Learning from sequential substitutions in a nanobody against a Clp R domain-containing protein

The target is a Clp R domain-containing protein from the FCB group (the sequence may be one domain of it): MSLSEKSKALKGVAVAEARRLGHRYVGTEHLLLAVCLADDTRVRNALLSLDLDPDDLRSQVDAFLISSTKLESNEVIPVSPRALKALDNAALEAEEADAGKAEPEHVLLALMQDGEGVASRVLEVFGIDYASIRTALRGSG

The starting binder is a nanobody, with residues numbered sequentially along the chain shown: DVQLVESGGGLVQPGGSLRLSCAASESISSIRSLAWYRQGPGEQRELVAVILLNLRTYYADSVKGRFTISRDNAKNMVYLLMSNLRPEDTAVYYCNRPARKPWGQGTQVTVSS

Every structure and every effect on binding described here was computed, not measured in an experiment.

The first candidate carried two substitutions in the second binding loop (CDR2), valine 50 to tyrosine and arginine 56 to lysine. It was predicted to bind worse than the starting design, which stayed the working design. The binder's Val50 had rested against the target's Val125, while its Arg56 paired with the target's Glu124 and sat near the like-charged Arg121. The model gave no dependable placement for either new side chain. Tyrosine's bulk may have been hard to fit where valine had been.

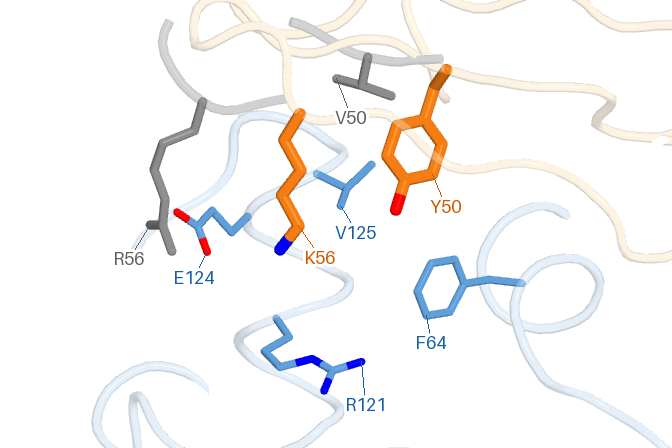
Valine 50 to tyrosine and arginine 56 to lysine, with the old side chains in gray, the new ones in orange and the target's Phe64, Arg121, Glu124 and Val125 in blue. Dashes in these pictures mark polar contacts in a single prediction; the description keeps to bonds found in a majority of the models.

The next candidate changed four neighbors in the third loop (CDR3): arginine 97 to histidine, alanine 99 to glutamine, arginine 100 to histidine and lysine 101 to proline. The calculation disfavored it, and the working design was kept. Binder residues Arg97 and Lys101 had formed salt bridges with the target's Asp51 and Asp53. Arg100 had hydrogen-bonded through its side chain to the backbone of the target's Leu50 and Asp51, and Ala99 had shared a backbone hydrogen bond with Asp53. None of the replacements could be placed reliably. Loss of positive charge opposite acidic residues is a plausible cause.

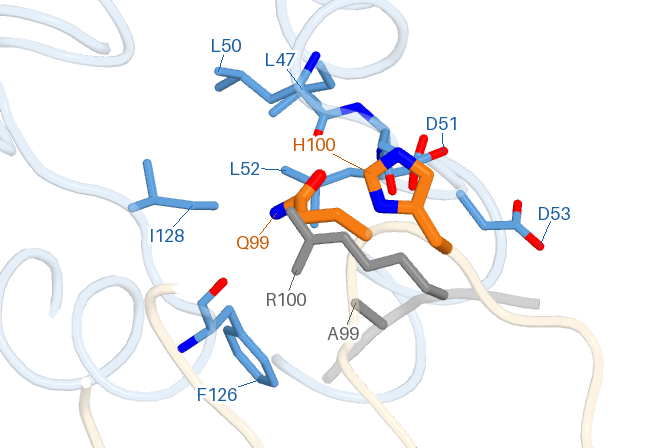
Alanine 99 to glutamine and arginine 100 to histidine, laid onto the earlier pose, with the target's Asp51, Leu52, Asp53 and Phe126 among the residues drawn.

A further candidate combined leucine 52 to tyrosine and tyrosine 58 to leucine in CDR2 with arginine 97 to glutamine and arginine 100 to asparagine in CDR3. Its modelled interaction was weaker, so it was set aside. The binder's Leu52 had touched the target's Glu124, and its Tyr58 had lain against Phe64 and Val125. The two arginines had held Asp51 as before. No trustworthy new contacts emerged, but both CDR3 changes removed a positive charge facing an acidic patch, which may have contributed.

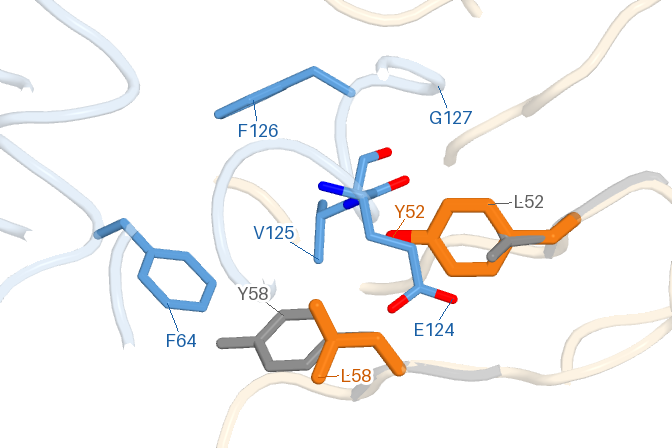
Leucine 52 to tyrosine and tyrosine 58 to leucine, laid onto the earlier pose, near the target's Phe64, Glu124, Val125, Phe126 and Gly127.

Then came arginine 97 to tyrosine with proline 98 to leucine. This pair was also predicted to bind worse, and the working design did not change. Arg97 had made its salt bridge with the target's Asp51, and Pro98 had been in contact with the target's Phe126. The model was unsure where the new side chains would sit. Tyrosine cannot replace arginine's charge, a likely part of the problem, since leucine at least remains hydrophobic.

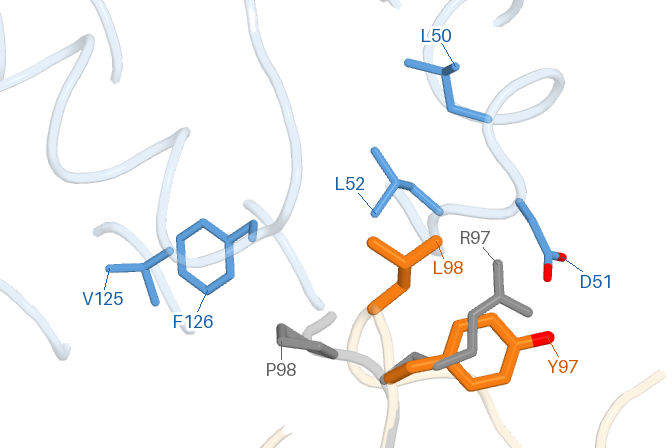
Arginine 97 to tyrosine and proline 98 to leucine, laid onto the earlier pose, with the target's Leu50, Asp51, Leu52, Val125 and Phe126.

Another candidate joined arginine 32 to serine in the first loop (CDR1), tyrosine 58 to phenylalanine, proline 98 to arginine and alanine 99 to glutamate. The calculation ranked it below the working design, which was retained. The binder's Arg32 had contacted the target's Gly127 and paired with Asp129, while Ala99 had touched Leu57 as well as bonding to Asp53. The new arrangement was not predicted with confidence. Glutamate 99 would bring negative charge toward an already acidic surface, a reasonable suspect among four changes.

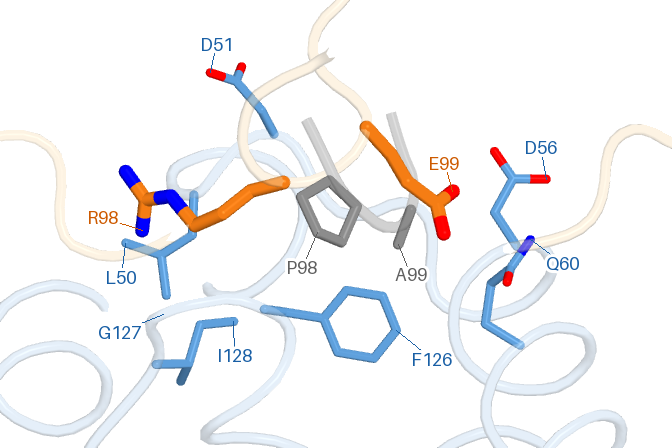
Proline 98 to arginine and alanine 99 to glutamate, with the target's Asp51, Asp56, Gln60, Phe126 and neighboring residues.

Leucine 52 to valine was tried together with lysine 101 to glycine. Predicted binding fell, and the pair was not carried forward. Leu52 had rested on the target's Glu124, and Lys101 had both touched and paired with Asp53. Neither replacement had a clear modelled position. Glycine has no side chain with which to keep that charge pairing, which may matter more than the modest trimming at position 52.

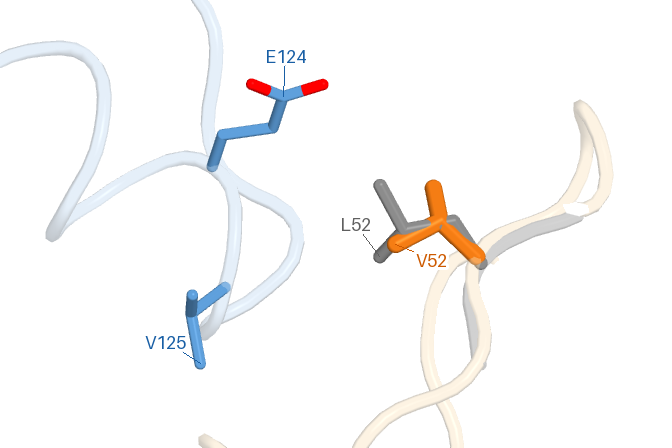
Leucine 52 to valine, laid onto the earlier pose, with the target's Glu124 and Val125.

Four substitutions followed: serine 33 to methionine, arginine 56 to threonine, tyrosine 58 to lysine and alanine 99 to leucine. The modelled interaction became weaker, leaving the working design in place. The binder's Ser33 had used its side chain to hydrogen-bond to the backbone of the target's Val125. Arg56 had paired with Glu124, and Tyr58 had covered Phe64 and Val125. The model offered no firm view of the new contacts. Lysine is a poor chemical match for the hydrophobic pair that Tyr58 had covered, but the other changes could equally be responsible.

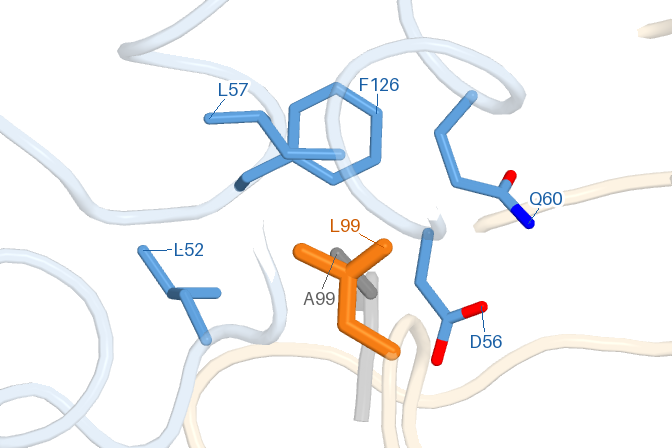
Alanine 99 to leucine, with the target's Leu52, Asp56, Leu57, Gln60 and Phe126.

Arginine 32 to leucine was paired with alanine 99 to isoleucine. This candidate was predicted to bind about as well as the working design and did not replace it. Leu32 still touched the target's Gly127 and Asp129 but lost the salt bridge to Asp129. Ile99 reached more of the target than alanine had, meeting Leu52, Asp56, Leu57, Gln60 and Phe126, though the backbone bond to Asp53 was no longer seen. The added hydrophobic contact may have offset the lost interactions.

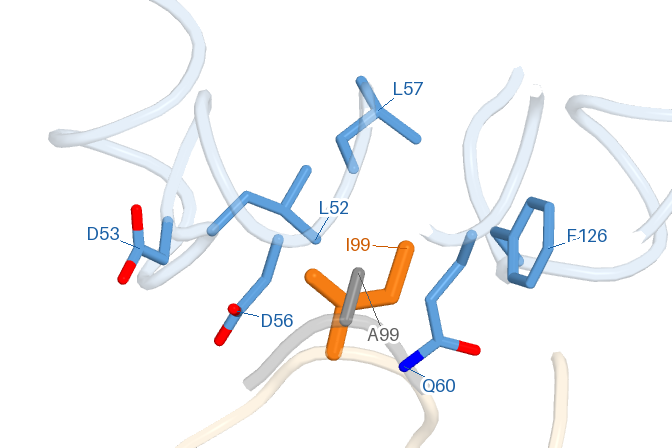
Alanine 99 to isoleucine, with the target's Leu52, Asp53, Asp56, Leu57, Gln60 and Phe126.

The following candidate held serine 33 to glutamine, leucine 34 to methionine, proline 98 to leucine and lysine 101 to arginine. It was disfavored by the calculation and dropped. Ser33 had bonded to the backbone of the target's Val125, Pro98 had met Phe126, and Lys101 had paired with Asp53; Leu34 had no steady contact with the target. The new side chains had no well-defined placement. Because lysine to arginine preserves charge, charge loss does not explain this result.

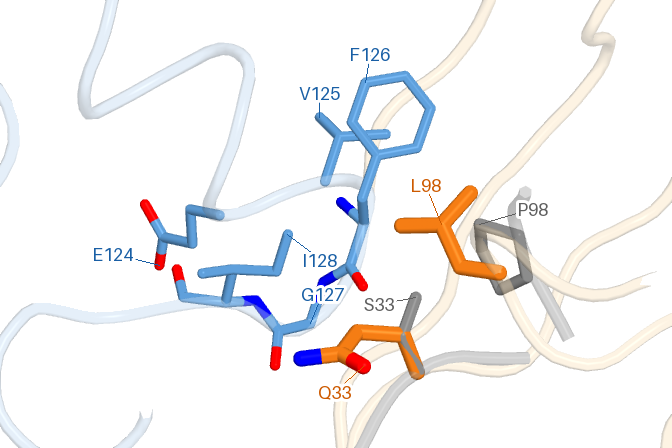
Serine 33 to glutamine and proline 98 to leucine, laid onto the earlier pose, with the target's Glu124, Val125, Phe126, Gly127 and Ile128.

Serine 33 to valine, arginine 56 to lysine, arginine 100 to tyrosine and lysine 101 to arginine were then combined. Predicted binding was worse, and the working design stood. Arg100 had touched the target's Asp51 and Leu52 while bonding to the backbone of Leu50 and Asp51. Its replacement, like the other three, was not confidently positioned. Tyrosine lacks arginine's charge, whereas the changes at 56 and 101 keep theirs, so position 100 is a candidate cause, as is the lost polarity at 33.

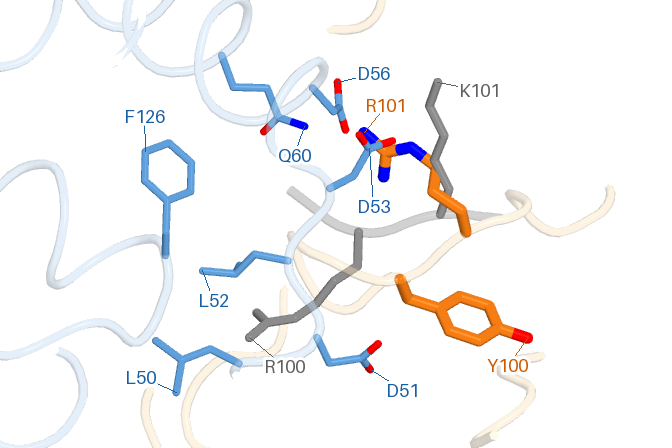
Arginine 100 to tyrosine and lysine 101 to arginine, laid onto the earlier pose, with the target's Asp51, Leu52, Asp53 and Phe126 among the residues drawn.

Proline 98 to isoleucine and alanine 99 to serine formed the next candidate. The model predicted weaker binding, and neither change was kept. The binder's Pro98 had contacted the target's Phe126, and Ala99 had contacted Leu57. Where the replacements would settle remained uncertain. Isoleucine is still hydrophobic, so the contacts alone do not explain the decline; serine's polarity beside Leu57 may have been unhelpful.

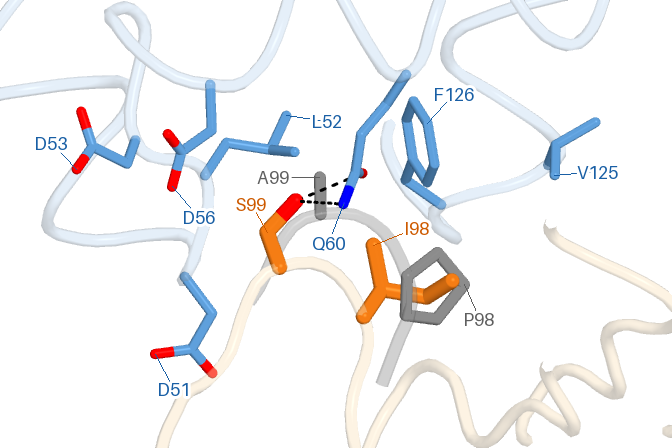
Proline 98 to isoleucine and alanine 99 to serine, with the target's Asp51, Leu52, Asp53, Val125, Phe126 and neighboring residues.

A four-part candidate changed tyrosine 58 to asparagine, arginine 97 to glycine, proline 98 to aspartate and arginine 100 to asparagine. It too was predicted to bind worse and was left behind. The changes replaced Tyr58, which had covered the target's Phe64 and Val125, both arginines that had engaged Asp51, and the proline touching Phe126. No reliable replacement contacts were modelled. Removing two positive charges and adding a negative one is unfavorable chemistry near the target's aspartates.

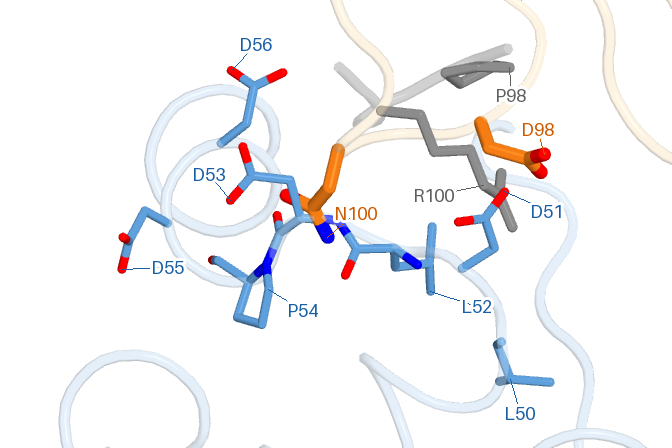
Proline 98 to aspartate and arginine 100 to asparagine, laid onto the earlier pose, with the target's Leu50 through Asp56.

Serine 33 to methionine was next joined to arginine 97 to tyrosine. The calculation disfavored the pair, so the working design was unchanged. Ser33's side-chain bond to the backbone of the target's Val125 and Arg97's salt bridge with Asp51 were both at stake, and the model could not establish what took their place. Neither methionine nor tyrosine supplies the charge that arginine had offered, a possible reason for the drop.

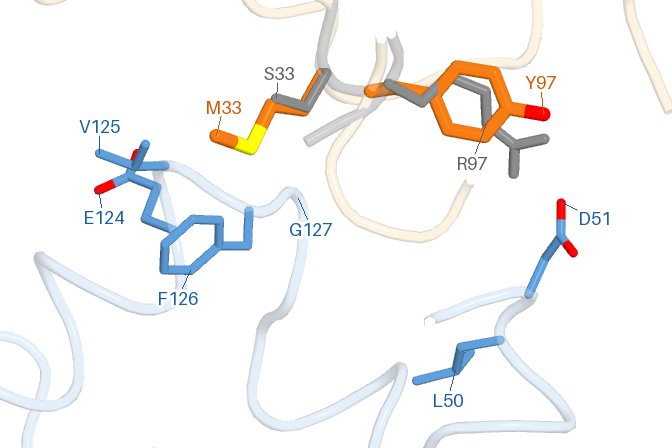
Serine 33 to methionine and arginine 97 to tyrosine, laid onto the earlier pose, with the target's Asp51, Glu124, Val125 and Phe126 among the residues drawn.

Leucine 34 to methionine was tested with arginine 56 to lysine. Predicted binding was essentially unchanged, and the pair was not adopted. Position 34 lacked a steady target contact before and after. Lys56 kept the salt bridge to the target's Glu124 that Arg56 had made. That preserved charge pairing probably accounts for the small effect.

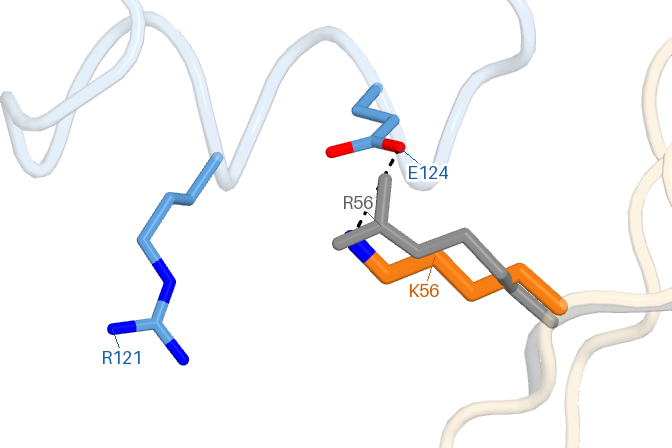
Arginine 56 to lysine, with the target's Arg121 and Glu124.

The next candidate carried valine 50 to methionine, leucine 55 to glycine, alanine 99 to valine and lysine 101 to arginine. It was predicted to bind far better and became the working design. The whole binder shifted in the model. Met50 now met the target's Phe126 instead of Val125, and Val99 touched Leu52, Leu57, Gln60, Phe126 and Ile128 while keeping its backbone bond to Asp53. Arg101 still touched Asp53, losing the salt bridge but gaining a backbone bond to Asp51. Position 55 had no steady contact either way. Elsewhere, Arg32 exchanged its salt bridge with Asp129 for one with Glu124, Arg56 lost its own pairing with Glu124, and Arg100 bonded to the backbone of Gly127. Greater hydrophobic contact around Val99 may have helped, but the four changes cannot be separated.

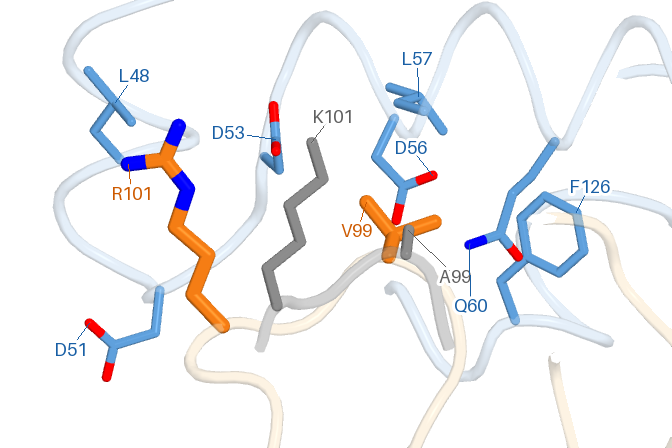
Alanine 99 to valine and lysine 101 to arginine, with the target's Leu48, Asp51, Asp53, Asp56, Leu57, Gln60 and Phe126.

On that design, arginine 32 to serine, serine 33 to alanine, leucine 52 to valine and tyrosine 58 to phenylalanine were introduced together. The modelled interaction became stronger, and all four were carried forward. Ser32 lost the salt bridge to the target's Glu124 but bonded through its side chain to the backbone of Glu124 and Val125. Ala33 gave up a bond to Val125's backbone and rested against that residue instead. Val52 made only slight contact with Val125, as leucine had, and Phe58 exchanged Tyr58's contacts with Phe64 and Val125 for a faint one with Ala63. These local changes do not clearly explain the gain; the small, hydrophobic Ala33 may suit Val125.

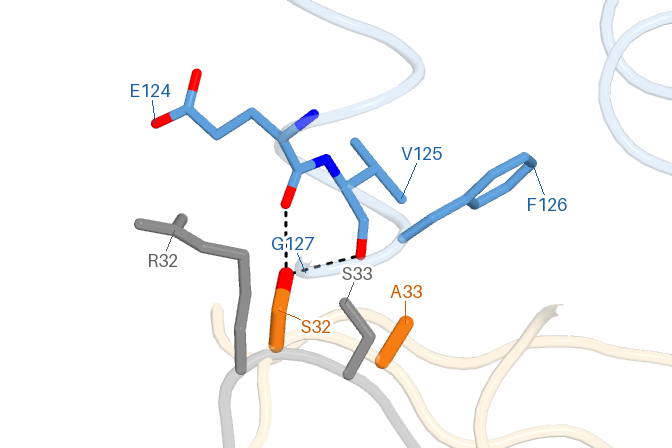
Arginine 32 to serine and serine 33 to alanine, with the target's Glu124, Val125, Phe126 and Gly127.

Serine 32 to glutamine and phenylalanine 58 to isoleucine made up the last candidate. It was predicted to bind better still and became the working design. Gln32 lay against the target's Val125, replacing serine's bonds to the backbone there. Ile58 now met Phe64, Val52 touched both Phe64 and Val125, and Arg56 bonded through its side chain to the backbone of Phe64. Fuller hydrophobic contact around Phe64 is a plausible reason, though the two substitutions were not tested apart.

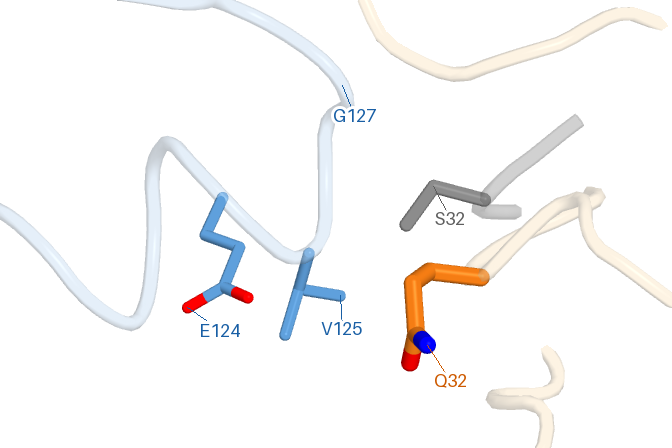
Serine 32 to glutamine, with the target's Glu124, Val125 and Gly127.

This last candidate was the best overall, predicted to bind far better than the starting design: DVQLVESGGGLVQPGGSLRLSCAASESISSIQALAWYRQGPGEQRELVAMIVLNGRTIYADSVKGRFTISRDNAKNMVYLLMSNLRPEDTAVYYCNRPVRRPWGQGTQVTVSS

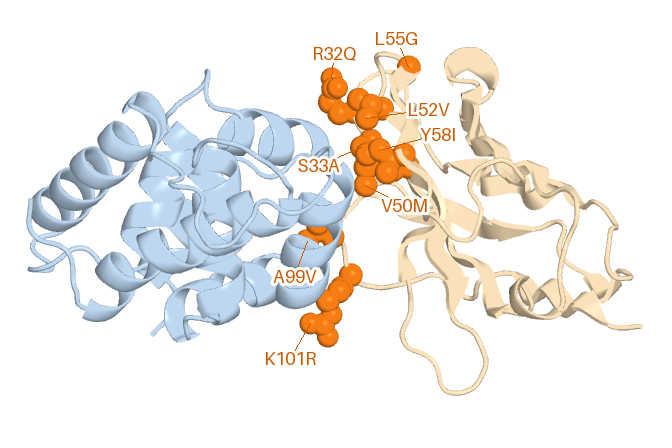
The whole final complex, with the target in pale blue, the binder in pale orange and the side chains that differ from the start as orange spheres.

The predictions favor a binder that combines a hydrophobic surface with a positively charged CDR3. In the final model, Met50, Val52 and Ile58 cover the target's Phe64, with Met50 also meeting Phe126 and Val52 meeting Val125. Medium-sized hydrophobic side chains are therefore reasonable choices at these positions, while tyrosine at 50 or 52 and lysine or asparagine at 58 appeared only in weaker candidates. Context matters: valine 52 and phenylalanine 58 each belonged to a weaker set in the original pose and to a stronger one after the shift.

Position 99 seems to want a compact, branched hydrophobic residue. Valine came with the large gain and isoleucine was neutral, whereas glutamine, glutamate, serine and leucine all came in weaker sets. Proline 98, which touches Phe126, is best kept, since every set that replaced it was predicted to bind worse, even with hydrophobic residues.

Arginine 100 is also worth keeping: it touches Leu52 and bonds to the backbone of Phe126 and Gly127, and every set that removed it lost ground. The same caution applies to arginine 97, although its early salt bridge to Asp51 is not among the main contacts of the final model. At 101, a positive charge suits the nearby Asp51 and Asp53, but arginine appeared in both weaker and stronger sets. Adding negative charge to this loop is best avoided.

In CDR1, the charge at 32 appears dispensable in the shifted pose, where glutamine rests on Val125. Small alanine at 33 accompanied a gain, while methionine, glutamine and valine came only in weaker sets. At 56, lysine was tolerated in the original pose, but arginine is the choice supported by the final contacts with Phe64. Most of these lessons come from substitutions made together, so they are guides for the next design, not isolated effects.